# Editing a minibinder against a Ruegeria flavodoxin domain-containing protein

Target sequence: MTVLIAFATVEGQTAKIARFISSVAKNAGFNAKLFNTDEMSSHVSLDDVVKVVLLAPVHERRHPESFEAFVASNRDALMKRKSLVLSIGLKAAFVSGREEARDYLNEMLRGP

Starting binder: MKKKELVLEEVKEFGNFRIVVERLEKPPGDIYAVHLEPITDDVSEEEFEEVFAVIMDEFLKEEN

All structures and binding outcomes here were predicted computationally, and none was measured experimentally.

## Mutant 1

With Glu37Trp/Ile55Ala in place, the binder was predicted to fall far short of the parent sequence. On the binder's third strand, Glu37 had paired with the target's Arg98 and rested against Phe94, while helical Ile55 had touched the target's Leu86. No reliable complex emerged, so lost charge pairing and lost packing could not be separated as causes.

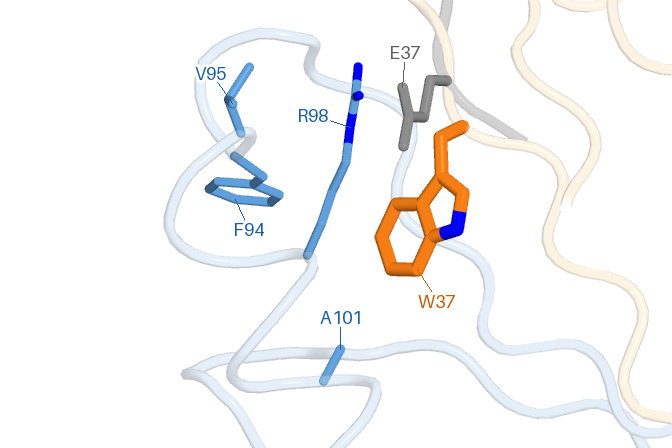
Glu37Trp near the target's Phe94 and Arg98, with the old side chain gray, the new one orange and target residues blue. Dashes in these pictures mark polar contacts in a single prediction; the text follows the consensus of the predictions, so the two can differ.

## Mutant 2

With Arg18Lys/Glu49Gln/Leu60Phe applied, predicted binding was maintained. Lys18, on the second strand, remained a positive charge near the target's Arg98, and helical Gln49 still met the target's Phe20. Further along the helix, Phe60 kept leucine's contacts and also reached the target's Val3, Val24 and Ala28, without net benefit.

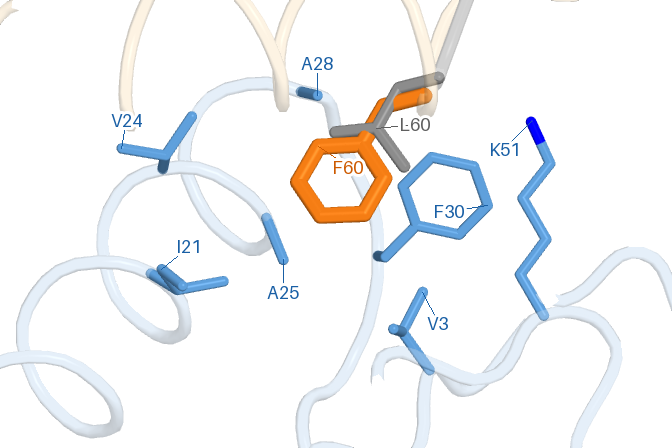
Leu60Phe among the target's Val3, Val24, Ala25, Ala28 and Phe30.

## Mutant 3

The Ala33Phe/Phe59Ser variant brought neither gain nor loss in predicted binding. Serine gave up the helix's broad aromatic contact with the target's Lys51–Val53 and Lys82–Leu84, making only a hydrogen bond to Lys51. On the third strand, Phe33 filled out against the target's Val85, Arg102, Leu105 and Asn106, perhaps compensating.

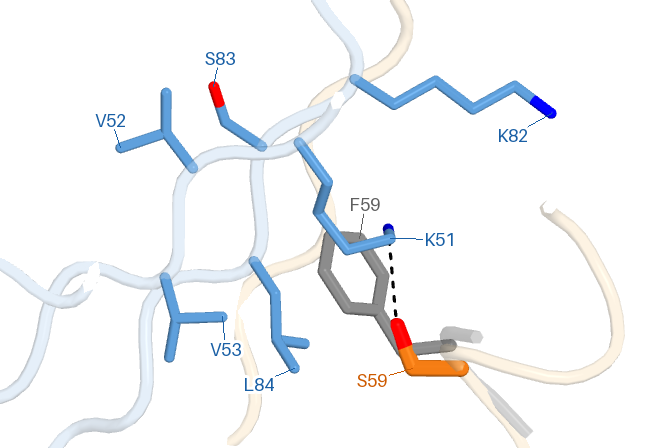
Phe59Ser beside the target's Lys51–Val53 and Lys82–Leu84.

## Mutant 4

Carrying Leu36Lys/Phe52Thr/Leu60Arg, the binder greatly underperformed the parent sequence in the prediction, yielding no dependable pose. Helical Phe52 and Leu60 had lain against nonpolar target residues, including Ile21 and Phe30 respectively, and Leu36 belonged to the strand paired with the target. Polar or charged replacements probably suited these greasy surroundings poorly.

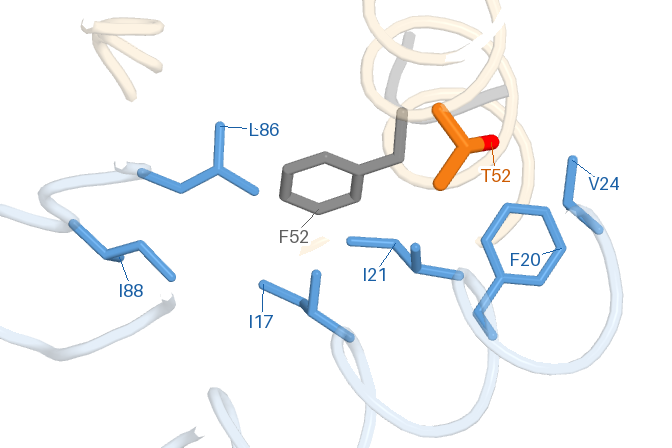
Phe52Thr near the target's Ile17, Phe20, Ile21, Leu86 and Ile88.

## Mutant 5

With Val34Ile/Leu36Ile applied, binding was predicted to be enhanced, and this became the parent sequence. Ile34 preserved valine's contacts. Ile36 added packing on the target's Leu86 and a backbone hydrogen bond to Gly89. Isoleucine favors strands and may have steadied the pairing, although the binder lost salt bridges to the target's Arg98 and Lys16.

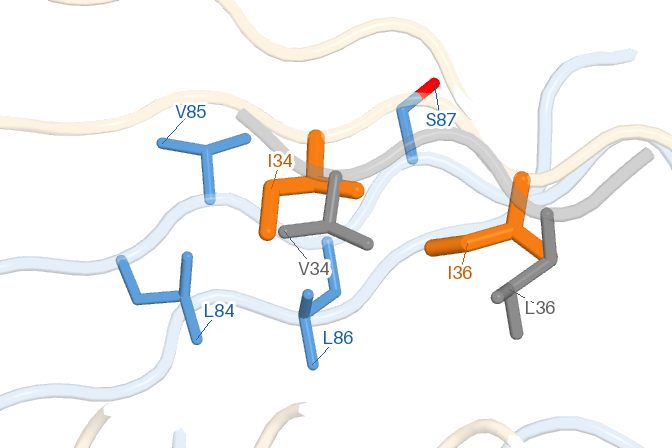
Val34Ile and Leu36Ile along the target's Leu84–Ser87.

## Mutant 6

The Glu25Arg/Phe52Val variant was dropped for weaker predicted binding. Position 25, on the second strand, made no lasting contact either way. Valine still touched the target's Phe20 and Ile21 but lost Ile17, Leu55, Leu86 and Ile88, suggesting that it underfilled the pocket.

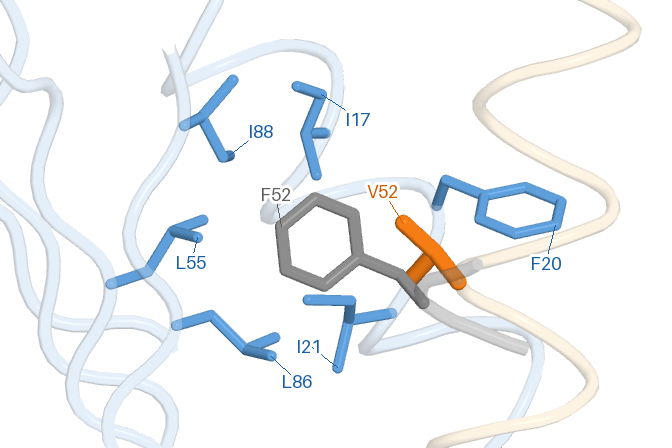
Phe52Val facing the target's Ile17, Phe20, Ile21, Leu55, Leu86 and Ile88.

## Mutant 7

With Phe48Tyr/Phe59Tyr in place, the binder outperformed the parent sequence in the prediction and replaced it. Both helical rings retained most of their packing. Tyr48 added contact with the target's Leu90 and a hydrogen bond to the Gly89 backbone, while Tyr59 bonded to the target backbone at Val52, Lys82 and Ser83. The hydroxyls plausibly anchored rings that already fitted.

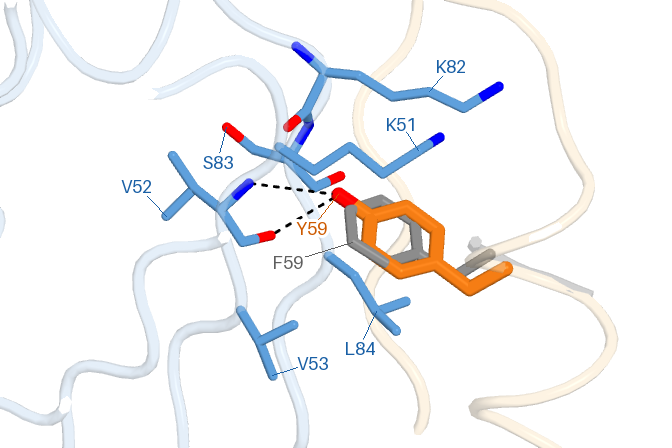
Phe59Tyr against the target's Lys51–Val53 and Lys82–Leu84.

## Mutant 8

Under Tyr32Phe/Tyr48Leu/Met56Ile, predicted binding was reduced. Phe32 continued the strand pairing, and helical Ile56 added the target's Val24 to methionine's contacts. Leu48, however, only grazed the target's Gln13, losing Ile17, Leu90 and the bond to Gly89, which seemed the likeliest cost.

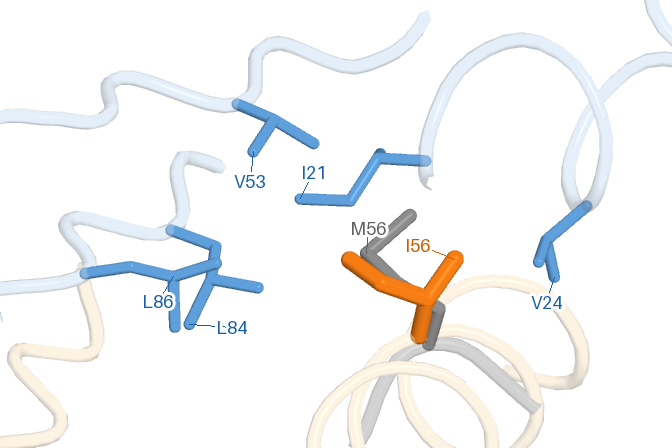
Met56Ile near the target's Ile21, Val24 and Val53.

## Mutant 9

The Tyr32Phe/His35Tyr variant came out level in predicted binding. Position 32 engaged the target through its backbone, so its hydroxyl appeared dispensable. On the same strand, Tyr35 lost histidine's hydrogen bond to the target's Ser87 but still lay against it, and exchanged Arg102 for Arg98.

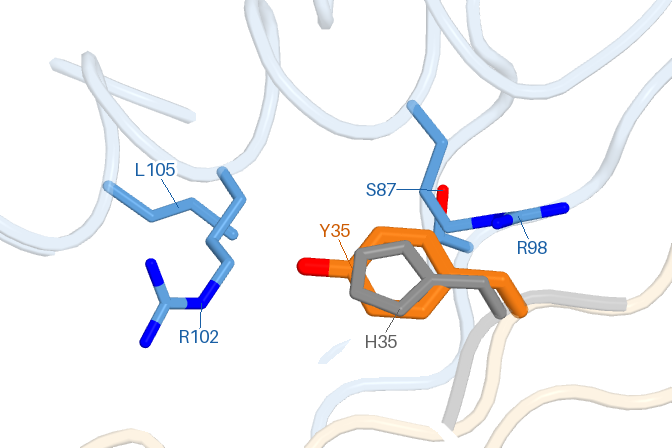
His35Tyr beside the target's Ser87, Arg98 and Arg102.

## Mutant 10

With Glu25Arg/His35Tyr/Ala53Lys in place, the binder was predicted to surpass the parent sequence, and all three edits were kept. Unlike in mutant 6, Arg25 reached the target, lying on Met79 and hydrogen bonding to Asn106 and the Leu109 backbone. Tyr35 behaved as in mutant 9, and helical Lys53 touched the target's Phe20, as alanine had. No single edit could be credited.

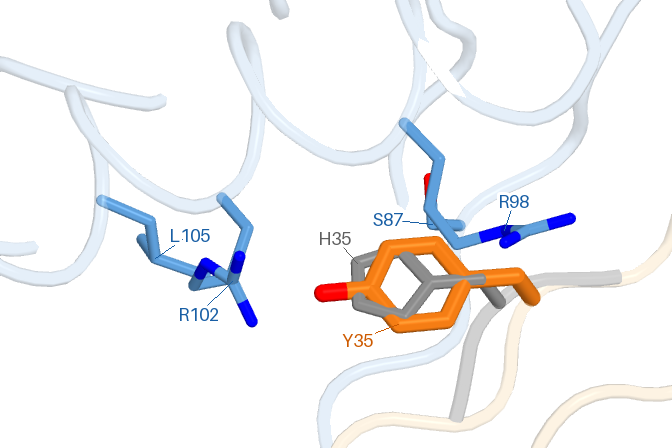
His35Tyr near the target's Ser87, Arg98, Arg102 and Leu105.

## Mutant 11

With Arg25Leu/Glu49Met applied, modelled binding held steady. Leu25 retained the target's Met79 but lost arginine's hydrogen bonds, while Met49 spread from the target's Phe20 onto Lys16 and Ile17. Either the changes offset each other or those bonds mattered little.

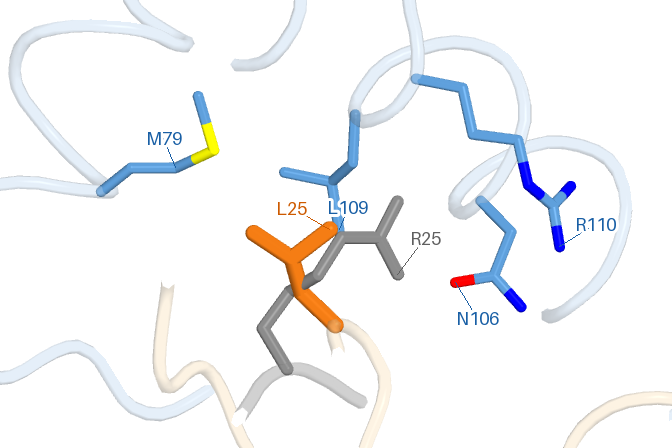
Arg25Leu beside the target's Met79, Asn106 and Leu109.

## Mutant 12

The Gly29Ala/Glu63Pro variant was predicted to bind better and became the parent sequence. Where glycine had only skimmed the target's Met79, Ala29 packed against it and formed a backbone hydrogen bond, perhaps firming the start of the third strand. Pro63, in the tail, made little contact, like glutamate before it. The binder's Lys3 and Glu5 also gained backbone hydrogen bonds to the target's Arg110 and Asn106, respectively.

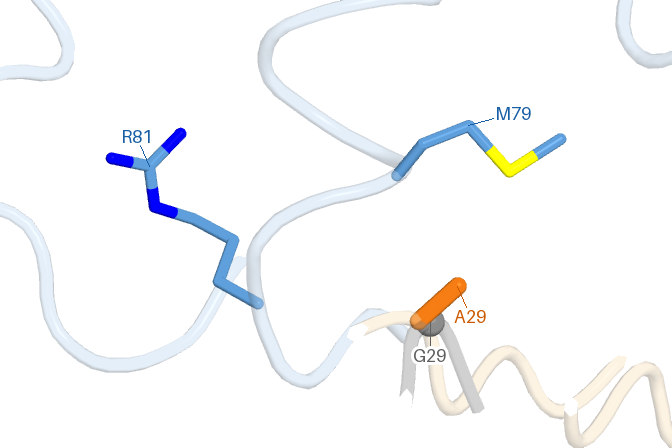
Gly29Ala next to the target's Met79 and Arg81.

## Mutant 13

With Lys3Trp/Glu37Ser in place, the binder was predicted to trail the parent sequence. Trp3, in the opening loop, lost the hydrogen bond to the target's Arg110, and neighboring contacts loosened. Ser37 touched the target's Gly89 and Phe94 but could not form a salt bridge with Arg98. Either loss may have mattered.

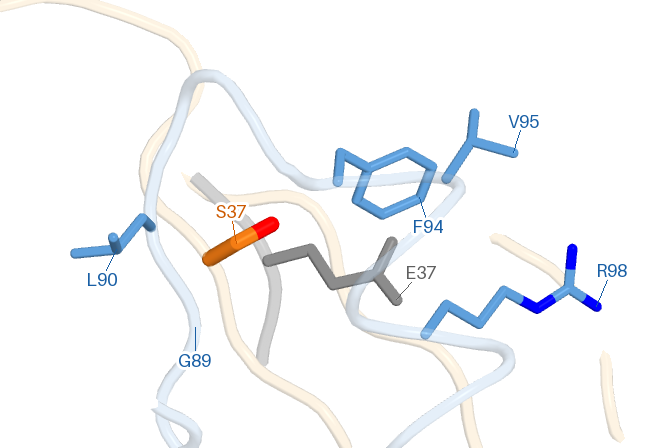
Glu37Ser near the target's Gly89, Phe94 and Arg98.

## Mutant 14

With Ile34Trp/Lys53Tyr applied, expected binding was essentially unchanged. Trp34 preserved the strand pairing and added the target's Leu86, while Tyr53 extended from the target's Phe20 to Val24. The extra bulk was accommodated without evident reward.

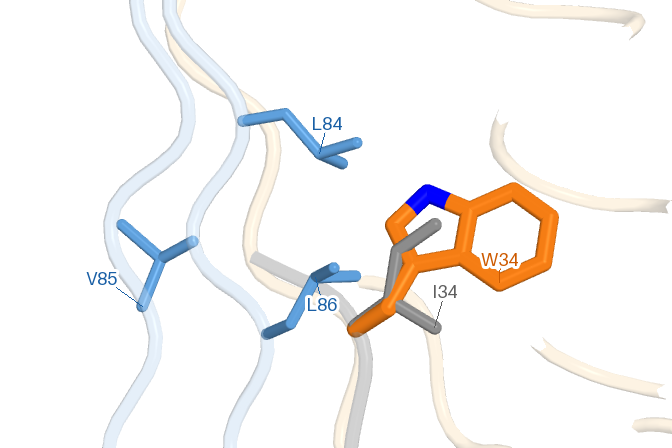
Ile34Trp over the target's Leu84–Leu86.

## Mutant 15

The Glu37Gln/Tyr59Phe variant was predicted to bind worse and was set aside. Neutral Gln37 lost the target's Arg98. Phe59 still packed broadly but no longer bonded to the target backbone at Val52, Lys82 and Leu84. Both edits removed polar anchors, so the blame could not be divided.

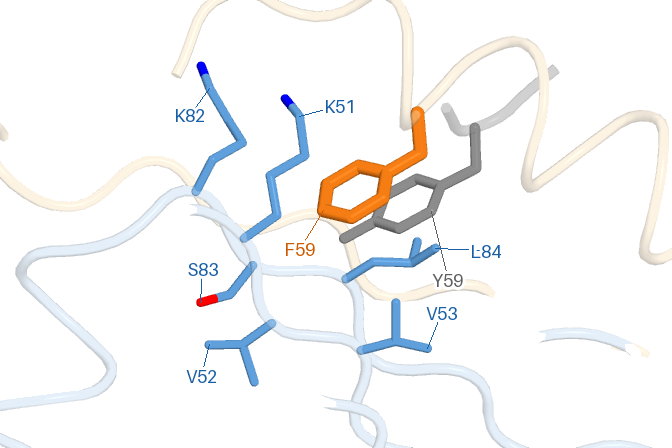
Tyr59Phe against the target's Lys51–Val53 and Lys82–Leu84.

## Mutant 16

Bearing Ala33Lys/Ile36Val, the binder ranked far below the parent sequence in the prediction. Val36 kept its backbone bonds but lost the target's Leu86. Lys33 hydrogen bonded to the target's Asn106, possibly displacing the binder's opening loop, which shed contacts there. These changes only partly explained so large a drop.

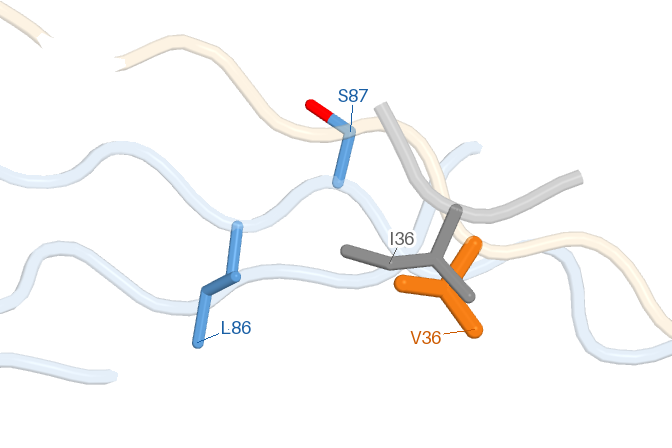
Ile36Val beside the target's Leu86 and Ser87.

## Mutant 17

With Leu24Asn/Tyr59Gly applied, predicted binding was sharply reduced. Asn24, on the second strand, largely withdrew from the target's Met79, and Gly59 gave up tyrosine's packing and hydrogen bonds. Serine at 59 had been tolerated alongside Phe33, so the missing ring may not have been the whole cause; glycine also tends to destabilize helices.

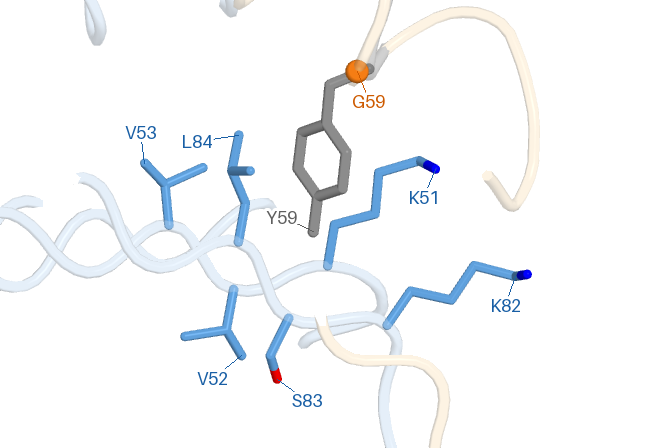
Tyr59Gly near the target's Lys51–Val53 and Lys82–Leu84.

## What the predictions favored

Mutant 12 was the best design, predicted to bind far better than the starting binder and with a confidently modelled interface. It carried Glu25Arg/Gly29Ala/Val34Ile/His35Tyr/Leu36Ile/Phe48Tyr/Ala53Lys/Phe59Tyr/Glu63Pro.

Final binder: MKKKELVLEEVKEFGNFRIVVERLRKPPADIYAIYIEPITDDVSEEEYEEVFKVIMDEYLKEPN

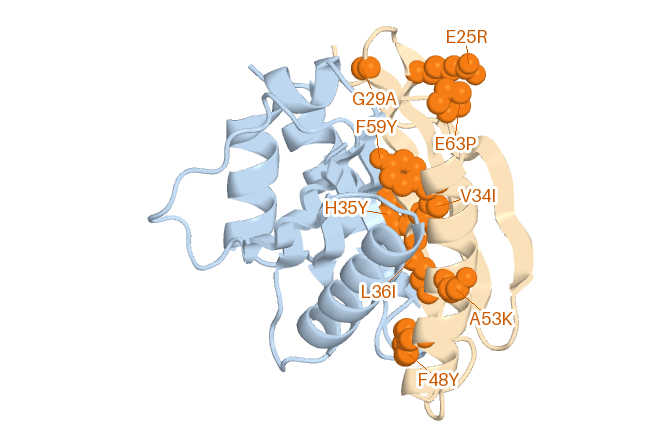
The final complex, with the target pale blue, the binder pale orange and side chains that differ from the start as orange spheres.

The predictions favored a binder strand, residues 29–36, paired backbone to backbone with the target from Met79 to Gly89, with alanine at 29, a sizable nonpolar side chain at 34 and isoleucine at 36. Beside it, they favored a helix with phenylalanine at 52 filling the hydrophobic pocket, nonpolar residues at 56 and 60, and tyrosines at 48 and 59 that both packed and bonded to the target backbone. At the edges, the best design placed glutamate at 37 against the target's Arg98 and leucine at 24 against Met79.

Because edits came in groups, the cautions remain inferences: avoid shrinking binder positions 48 or 52, putting charges at 33, 36 or 60, removing the acid at 37, or combining a polar residue at 24 with glycine at 59. Extra bulk at 34, 53 or 60 brought no predicted gain.